# Mutating a nanobody against a dynein light chain

The target was dynein light chain from Panagrolaimus davidi.

Target sequence: MPKLYKLSEVRDGANAMSNGAKTQMSGEKFESAVRIIFEAIKIHSYPEEREWLEMCSRIRNEMKKLYPGSWHCIAYETKFYSIVESTSGDYMTVKLDDLYIELFRSH

Starting nanobody (numbered sequentially along the chain, as is the target): QVQLVESGGGLVQAGDSLRLSCAASGRTDDLSYLGWFRQAPGKERERVASIRLKYDRIDYADSVKGRFTISRDNAKRTLYLQMNTLKPEDTAVYYCAAKDKEGDPYWGQGTQVTVSS

Computed backbone of the complex, before any changes:
């Protein structure tokens, strides 16, 4: 059964270095992103499985409502390395056990 | 809050049928998921059947397809599991599960089903 996380655990996961990357978001944007991710995991994690595409779509769409632009969300459960170009301070990476989420704005 | 209470479990013979019921009470208007799970001694809890209410998507475990049917009666706020052609390996505690649109899960106390050879 997919694990759920407390808000504090998601916040801690967003502060951790993940696969050589770290979160650039701070302040209200950071806290909003953490809350959005927390809620998306809770909403889209059923007892038997996660709805991966729907979870990522919700994270992206909720961020876009608060901070207009081109947002992207990637979630995975295996080690993965990425290089992305984000607008300044608009990158977040979250590690929750073997669940990884990247969130960033490109424009 | 949502409360879930299962009923209909018991001791039956292989090949028999049973129908489990799960009565839901409290704030049931905001549910997005209903399901039946089971747990046999020494095993992890597993999904038997589920309904995702947005599109009425129904899913079954492979081991029960064609034998078990999940259904609901919204007027009675009741979820059912019709279990036909029962086998000894269906012996377990059966749990009703729900999830609201905010993602909060709810579980019943469980009802024992025992299928003897």
């Amino acid at each position: 059964m997919p694990k759920l996380y407390k808000l504090s655990e998601v916040r801690d996961g967003a502060n951790a270095m993940s696969n050589g990357a770290k979160t650039q978001m701070s302040g209200e944007k950071f806290e909003s992103a953490v809350r959005i991710i927390f809620e998306a995991i809770k909403i889209h994690s059923y007892p038997e499985e996660r709805e991966w595409l729907e979870m990522c779509s919700r994270i992206r769409n909720e961020m876009k409502k608060l901070y207009p632009g081109s947002w992207h969300c990637i979630a995975y459960e295996t080690k993965f390395y990425s290089i992305v170009e984000s607008t300044s301070g608009d990158y977040m990476t979250v590690k929750l056990d073997d669940l990884y989420i990247e969130l960033f704005r490109s424009h | 809050q949502v409360q879930l209470v299962e009923s209909g479990g018991g001791l039956v013979q292989a090949g028999d049928s049973l129908r489990l019921s799960c009565a839901a009470s409290g704030r049931t208007d905001d549910l997005s998921y209903l399901g039946w799970f089971r747990q046999a001694p020494g095993k992890e809890r597993e999904r038997v059947a589920s309904i995702r209410l947005k599109y009425d998507r129904i899913d079954y475990a492979d081991s029960v397809k064609g034998r078990f049917t999940i259904s609901r009666d919204n007027a009675k706020r009741t979820l059912y599991l019709q279990m036909n052609t029962l086998k000894p390996e269906d012996t377990a505690v059966y749990y009703c599960a729900a999830k609201d649109k905010e993602g909060d899960p709810y579980w019943g106390q469980g009802t024992q089903v025992t299928v003897s050879s």

All structures and outcomes were computed rather than measured, so every statement about binding is a prediction drawn from a modeled interface.

## Step 1: D104F

D104F ranked lower than the starting design, which remained the current lead. In the binder's CDR3 loop, D104 had formed a salt bridge with target K42, whereas the variant could not be placed reliably on the target. Phenylalanine has no charge to offer a lysine, so losing that pairing was a plausible cause.

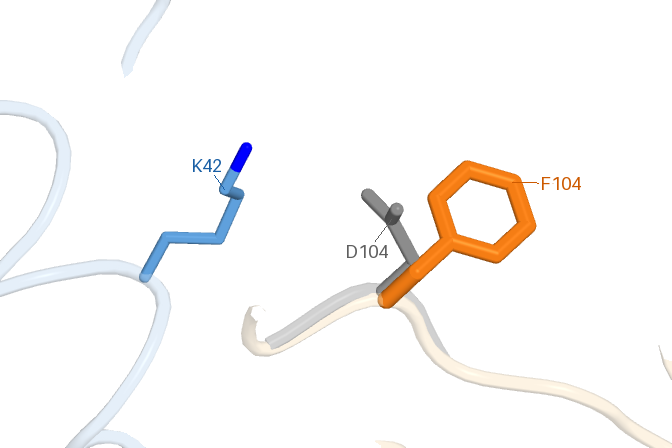
D104F beside target K42, with the old side chain in gray, the new one in orange and the target residue in blue. The close-ups each come from a single predicted structure, whose polar contacts are dashed; the text follows the consensus of the predictions, so the two can differ.

## Step 2: Y33L+R52Y+G103W

Y33L+R52Y+G103W brought a large predicted loss. Binder Y33, in CDR1, had rested against target Y46, P47 and E48 and hydrogen-bonded to E48. Binder R52, in CDR2, had formed salt bridges with target E48 and E49, while G103 in CDR3 only grazed target K42 and I43. No dependable pose emerged. The lost ring at 33, the lost charge at 52 and the added bulk at 103 could each have contributed.

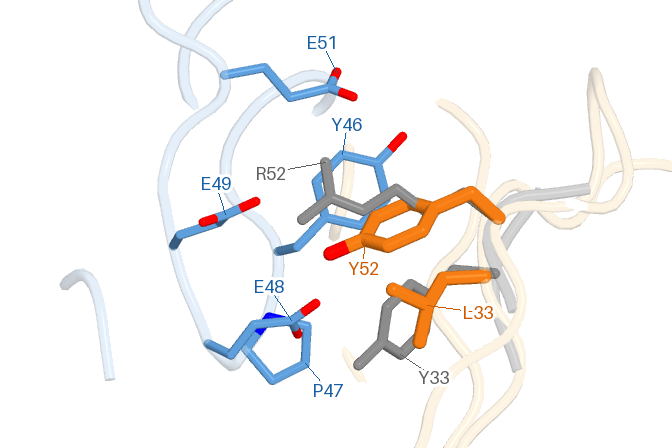
R52Y and Y33L, laid onto the earlier design's pose, with target Y46, P47, E48, E49 and E51.

## Step 3: Y33T+R52K+E102T

The calculation strongly disfavored Y33T+R52K+E102T and left the binding geometry uncertain. Lysine preserved the positive charge at binder position 52, and E102 in CDR3 had only brushed target K42 and I43. Suspicion therefore fell on Y33T, since threonine is much too short to cover target Y46, P47 and E48 as tyrosine had, though its effect was not isolated.

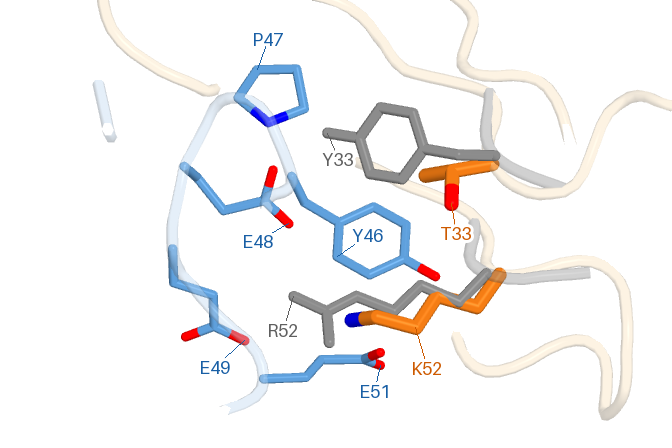
R52K and Y33T, superimposed on the earlier pose, near target Y46, P47, E48, E49 and E51.

## Step 4: Y33W+K99R+G103R

Y33W+K99R+G103R ranked far below the current lead. Binder K99, in CDR3, had hydrogen-bonded to the backbone of target K42 and I43, near the end of a helix, and leaned on target Y46. Arginine kept that charge and tryptophan kept position 33 aromatic, but both changed the size and hydrogen-bonding geometry. Without a trustworthy pose, their effects could not be separated from that of replacing the small G103.

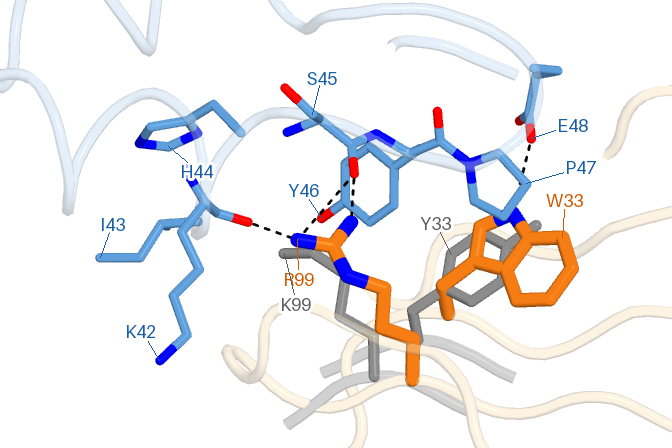
K99R and Y33W with the target stretch from K42 to E48.

## Step 5: G103D

G103D alone was predicted to be very harmful. The glycine's faint contact with target K42 and I43 did not explain so large a drop, and the variant had no well-defined placement. Glycine may have allowed a backbone turn or a close approach of CDR3 that a side chain would obstruct. That reading also fitted the earlier variants carrying tryptophan or arginine here.

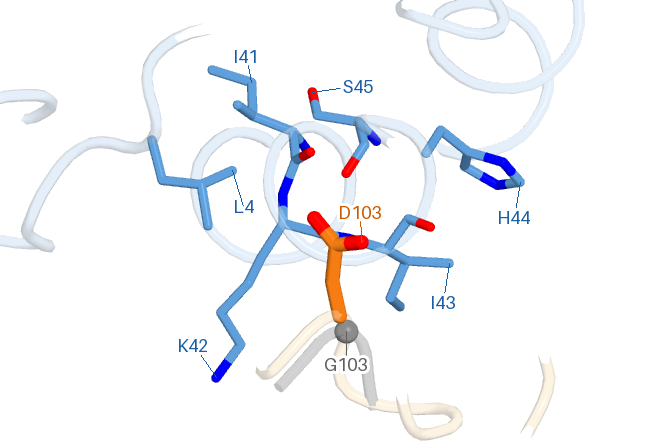
G103D, overlaid on the earlier pose, with target L4 and I41 through S45.

## Step 6: P105L

P105L gave a predicted gain and became the current lead. Proline at this CDR3 position had made no lasting contact with the target, whereas leucine packed against target P47. Its longer, branched side chain probably extended the nonpolar cover over that ring, which binder Y33 and framework F37 already touched. Removing proline's backbone constraint might also have helped.

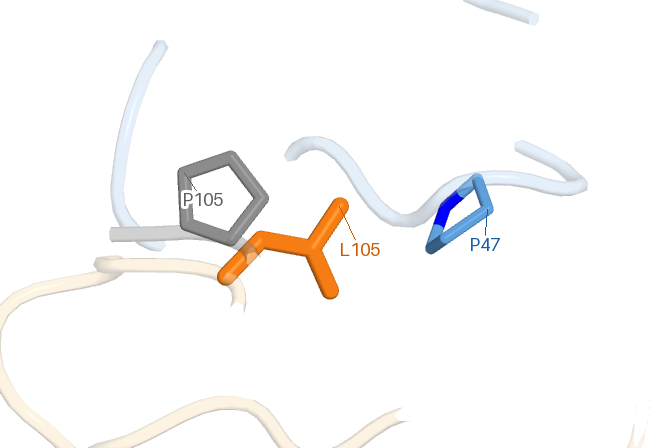
P105L next to target P47.

## Step 7: Y33S+D104N

Y33S+D104N fell far below the new lead and yielded no reliable complex. Serine retained a hydroxyl but lacked the ring that had lain across target Y46, P47 and E48. Asparagine kept roughly the shape of aspartate without the charge that had paired with target K42. Either loss could have mattered.

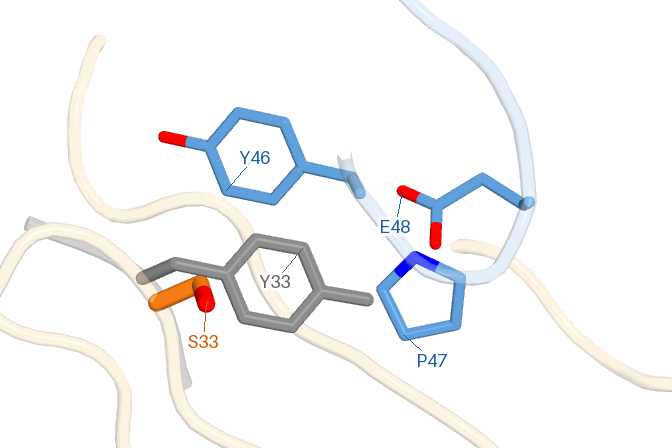
Y33S with target Y46, P47 and E48.

## Step 8: Y33V+K99Q+L105F

A large predicted loss followed Y33V+K99Q+L105F. In the current lead, binder K99 hydrogen-bonded to the backbone of target K42, I43 and S45, and neutral glutamine was likely a poorer partner for those carbonyls. Valine shrank one binder side chain touching target P47 while phenylalanine enlarged another. The pose was too uncertain to show which change mattered most.

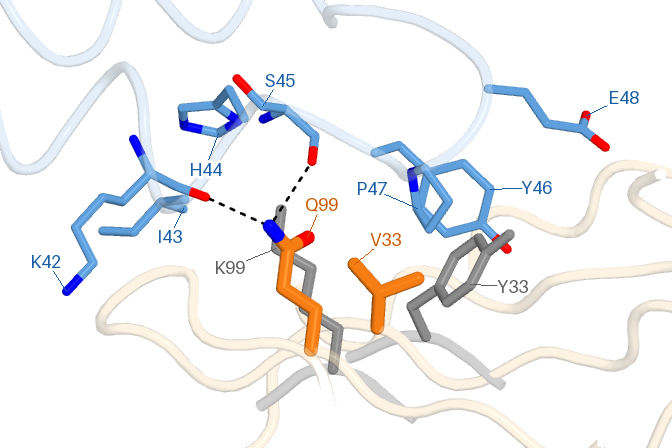
K99Q and Y33V alongside target residues K42 through E48.

## Step 9: S50Y+G103R

S50Y+G103R was heavily disfavored, with no convincing placement on the target. Binder S50, in CDR2, had hydrogen-bonded to target E48 in the starting design but only skimmed it in the current lead. Both mutations put large side chains where very small ones had sat close to the target, so crowding was a reasonable guess.

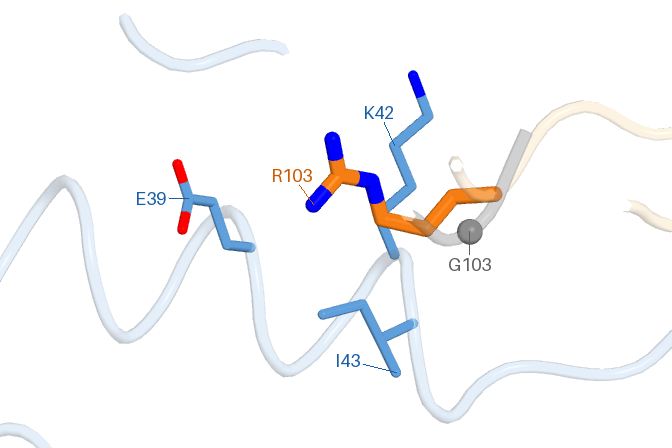
G103R near target E39, K42 and I43.

## Step 10: R52K+L105V

R52K+L105V was predicted to be harmless, ranking about level with the current lead, and was not carried forward. Binder R52 had been salt-bridged to target E48, E49 and E51. Lysine kept the bridge to E49 and lay against target Y46 and E51. Binder V105 still reached target P47, now joined by framework W107. Preserving positive charge at 52 and nonpolar contact at 105 apparently sufficed in this combination.

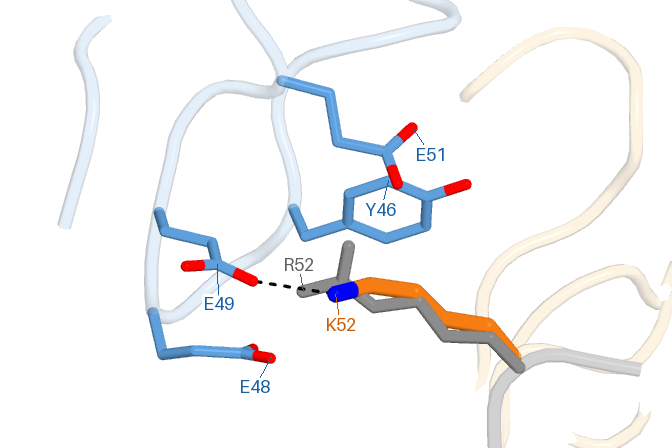
R52K among target Y46, E48, E49 and E51.

## Step 11: K99R+G103P

K99R+G103P ranked much lower, and its binding mode was unresolved. Arginine's broad, flat tip may have fitted the target backbone at K42, I43 and S45 less well than lysine's compact amine. Proline, meanwhile, restricted the binder's backbone where glycine had left it free. Since a mutation of G103 alone had already been costly, the loss could not be pinned on K99R.

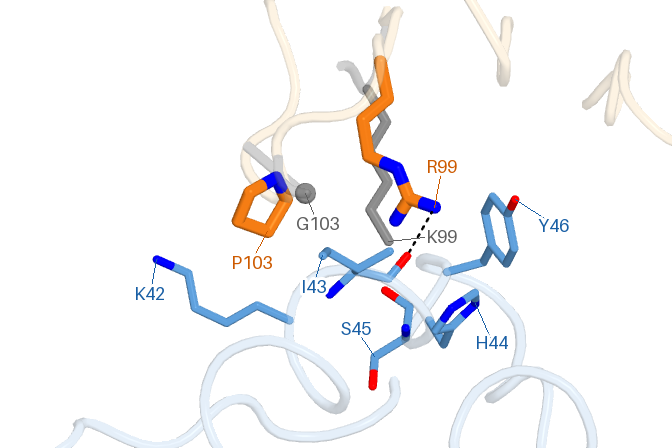
K99R and G103P with target residues K42 through Y46.

## Step 12: R52I+K99W+E102V

R52I+K99W+E102V produced a steep predicted loss. Binder I52 still touched target Y46 but could not form salt bridges with the nearby glutamates. Binder W99 gave up the backbone hydrogen bonds and settled against target P47, while binder L105 lost its contact there. V102 stayed marginal. New polar contacts, from binder K54 to target E51 and from binder Y55 to target E51 and E54, evidently did not compensate.

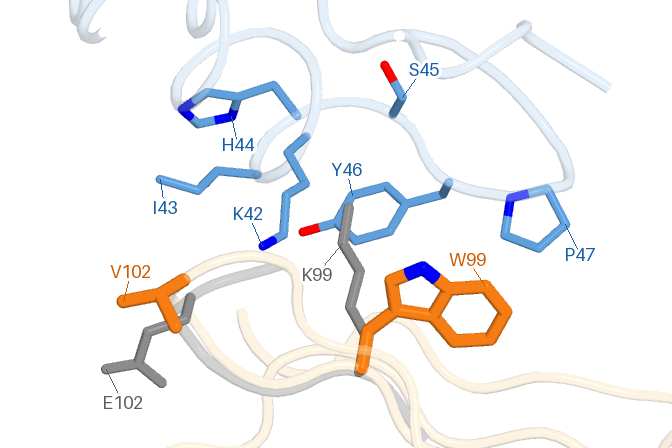
K99W and E102V beside target residues K42 through P47.

## Step 13: Y33F+I58T+L105V

The calculation disfavored Y33F+I58T+L105V. Binder F33 preserved the packing against target Y46, P47 and E48 but, lacking a hydroxyl, lost the hydrogen bond to E48. V105 no longer held steadily to target P47, and CDR2 position 58 had no consistent contact before or after.

Binder R52 gained packing against target E51. However, target E48 lost its salt bridge with binder framework R47 and sat near the like-charged binder D59. Poorer surroundings for this glutamate and thinner cover on the adjacent proline could explain the drop.

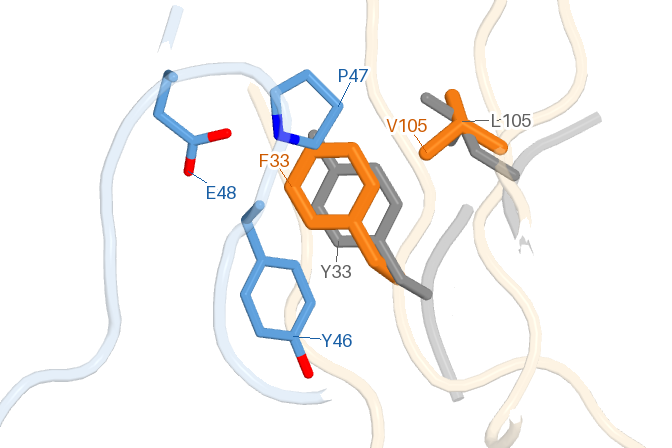
Y33F and L105V with target Y46, P47 and E48.

## Step 14: R52K+R57Q

R52K+R57Q ranked higher and joined P105L in the current lead. Binder K52 lay against target Y46 and formed salt bridges with E49 and E51, though no longer with E48, and binder W107 gained contact with target P47. In CDR2, R57 had paired with target E49 at the start but had no steady partner by this step, and neither did Q57.

R52K had also appeared in the neutral step 10, so the difference might have come from adding Q57, retaining L105, or both.

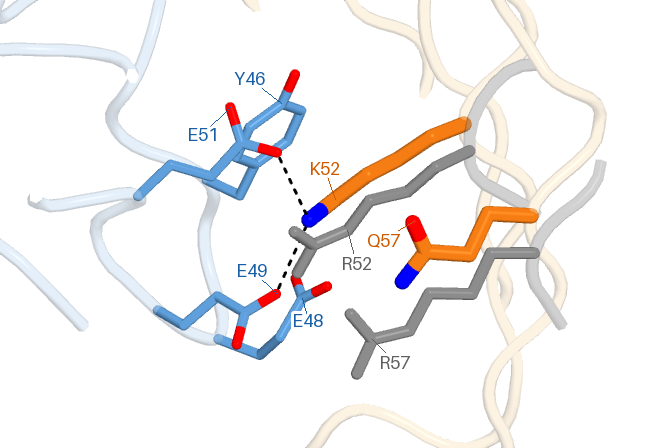
R52K and R57Q with target Y46, E48, E49 and E51.

## Step 15: Y33F+K99Y+D104Y

Y33F+K99Y+D104Y was predicted to be severely harmful, and no credible pose was found. The mutations removed the hydroxyl that had bonded to target E48, the amine that had engaged the target backbone and the carboxylate that had paired with target K42. Aromatic surface seemed a poor substitute for this set of polar interactions.

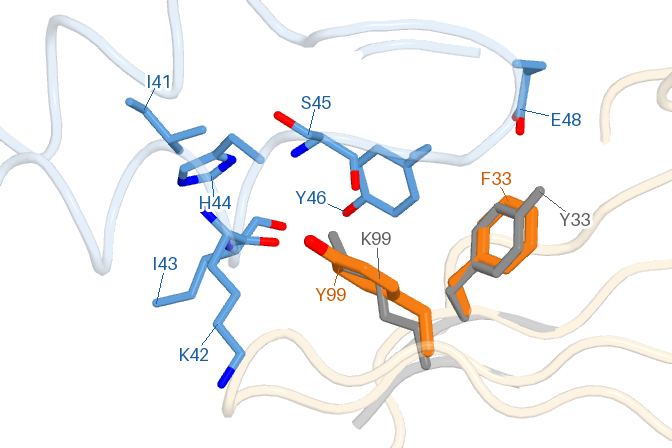
K99Y and Y33F, laid onto the earlier pose, with target I41 through Y46 and E48.

## Step 16: S50T+D100N+E102S

S50T+D100N+E102S was favored by the calculation and became the current lead. The contacts did not explain the gain. Like their predecessors, binder T50 only brushed target E48, S102 only brushed target K42 and I43, and N100 had no stable contact. Binder R47 even lost its salt bridge to target E48. Removing negative charges from CDR3 may have eased the approach to an acidic target loop, but none of these mutations was tested alone.

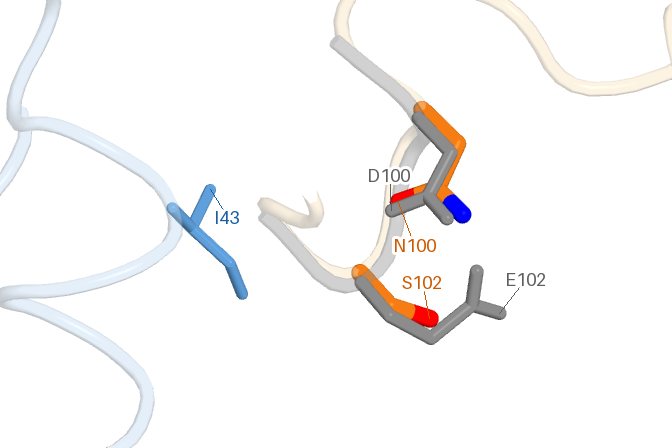
E102S and D100N with target I43.

## Step 17: Y33F+L105V

Y33F+L105V ranked far lower, leaving the current lead unchanged. Binder F33 still met target Y46 and P47 but lost both its packing and its hydrogen bond with E48. V105 left target P47 and merely grazed target M1. This echoed step 13. Because valine had been tolerated alongside Y33 in step 10, the missing hydroxyl was the likelier cause, although the two mutations may have compounded each other.

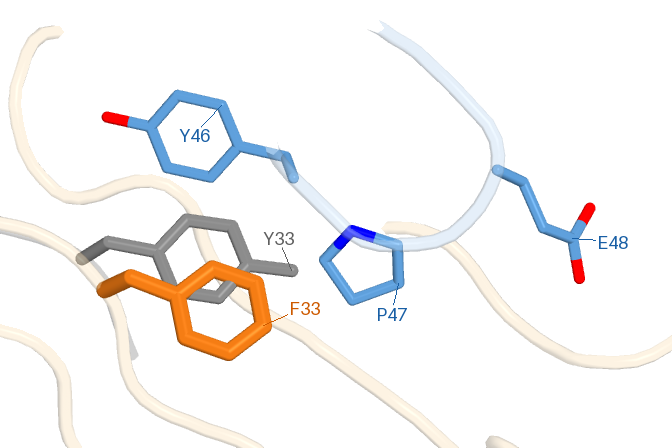
Y33F against target Y46, P47 and E48.

## The final design

The best design was the lead from step 16, carrying S50T+R52K+R57Q+D100N+E102S+P105L. It ranked far higher than the starting nanobody, and its interface was predicted with confidence.

Final sequence: QVQLVESGGGLVQAGDSLRLSCAASGRTDDLSYLGWFRQAPGKERERVATIKLKYDQIDYADSVKGRFTISRDNAKRTLYLQMNTLKPEDTAVYYCAAKNKSGDLYWGQGTQVTVSS

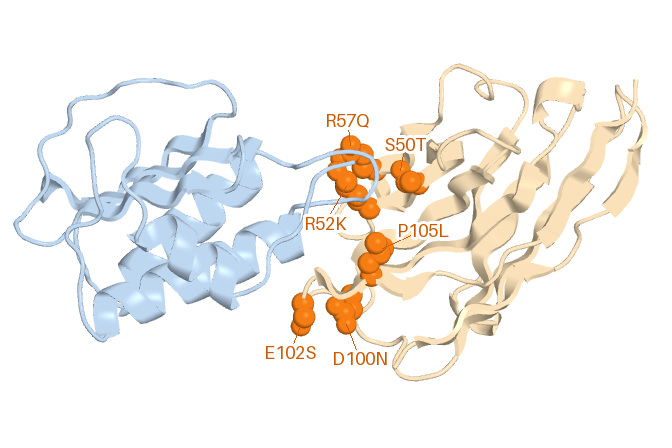
The whole final complex, with the target in pale blue, the binder in pale orange and the side chains that differ from the start as orange spheres.

## What this target wants from a binder

The predictions favored a binder that gripped the target's helix end at K42 and I43 together with the following loop, from S45 to E51. At binder position 33 they favored tyrosine, whose ring covered target Y46 and P47 and whose hydroxyl reached E48. Around target P47 they favored nonpolar side chains: binder F37, W107 and L105, the last being the only gain traced to a single mutation.

The favored charges were placed specifically. Binder K99 met the target backbone, D104 paired with target K42, and a positive residue at 52, lysine in the best design, faced target E49 and E51. Binder R47 packed against target E48, though its salt bridge was dispensable. Neutral polar residues at binder positions 57, 100 and 102 accompanied gains, for reasons the contacts left unclear.

The calculation argued against replacing binder G103, despite its minimal contact, and against removing the charge at D104. Every variant that altered Y33 or K99 also ranked lower, although always in the company of other mutations. Overall, the predictions favored preserving these polar contacts and the glycine while adding nonpolar contact at target P47.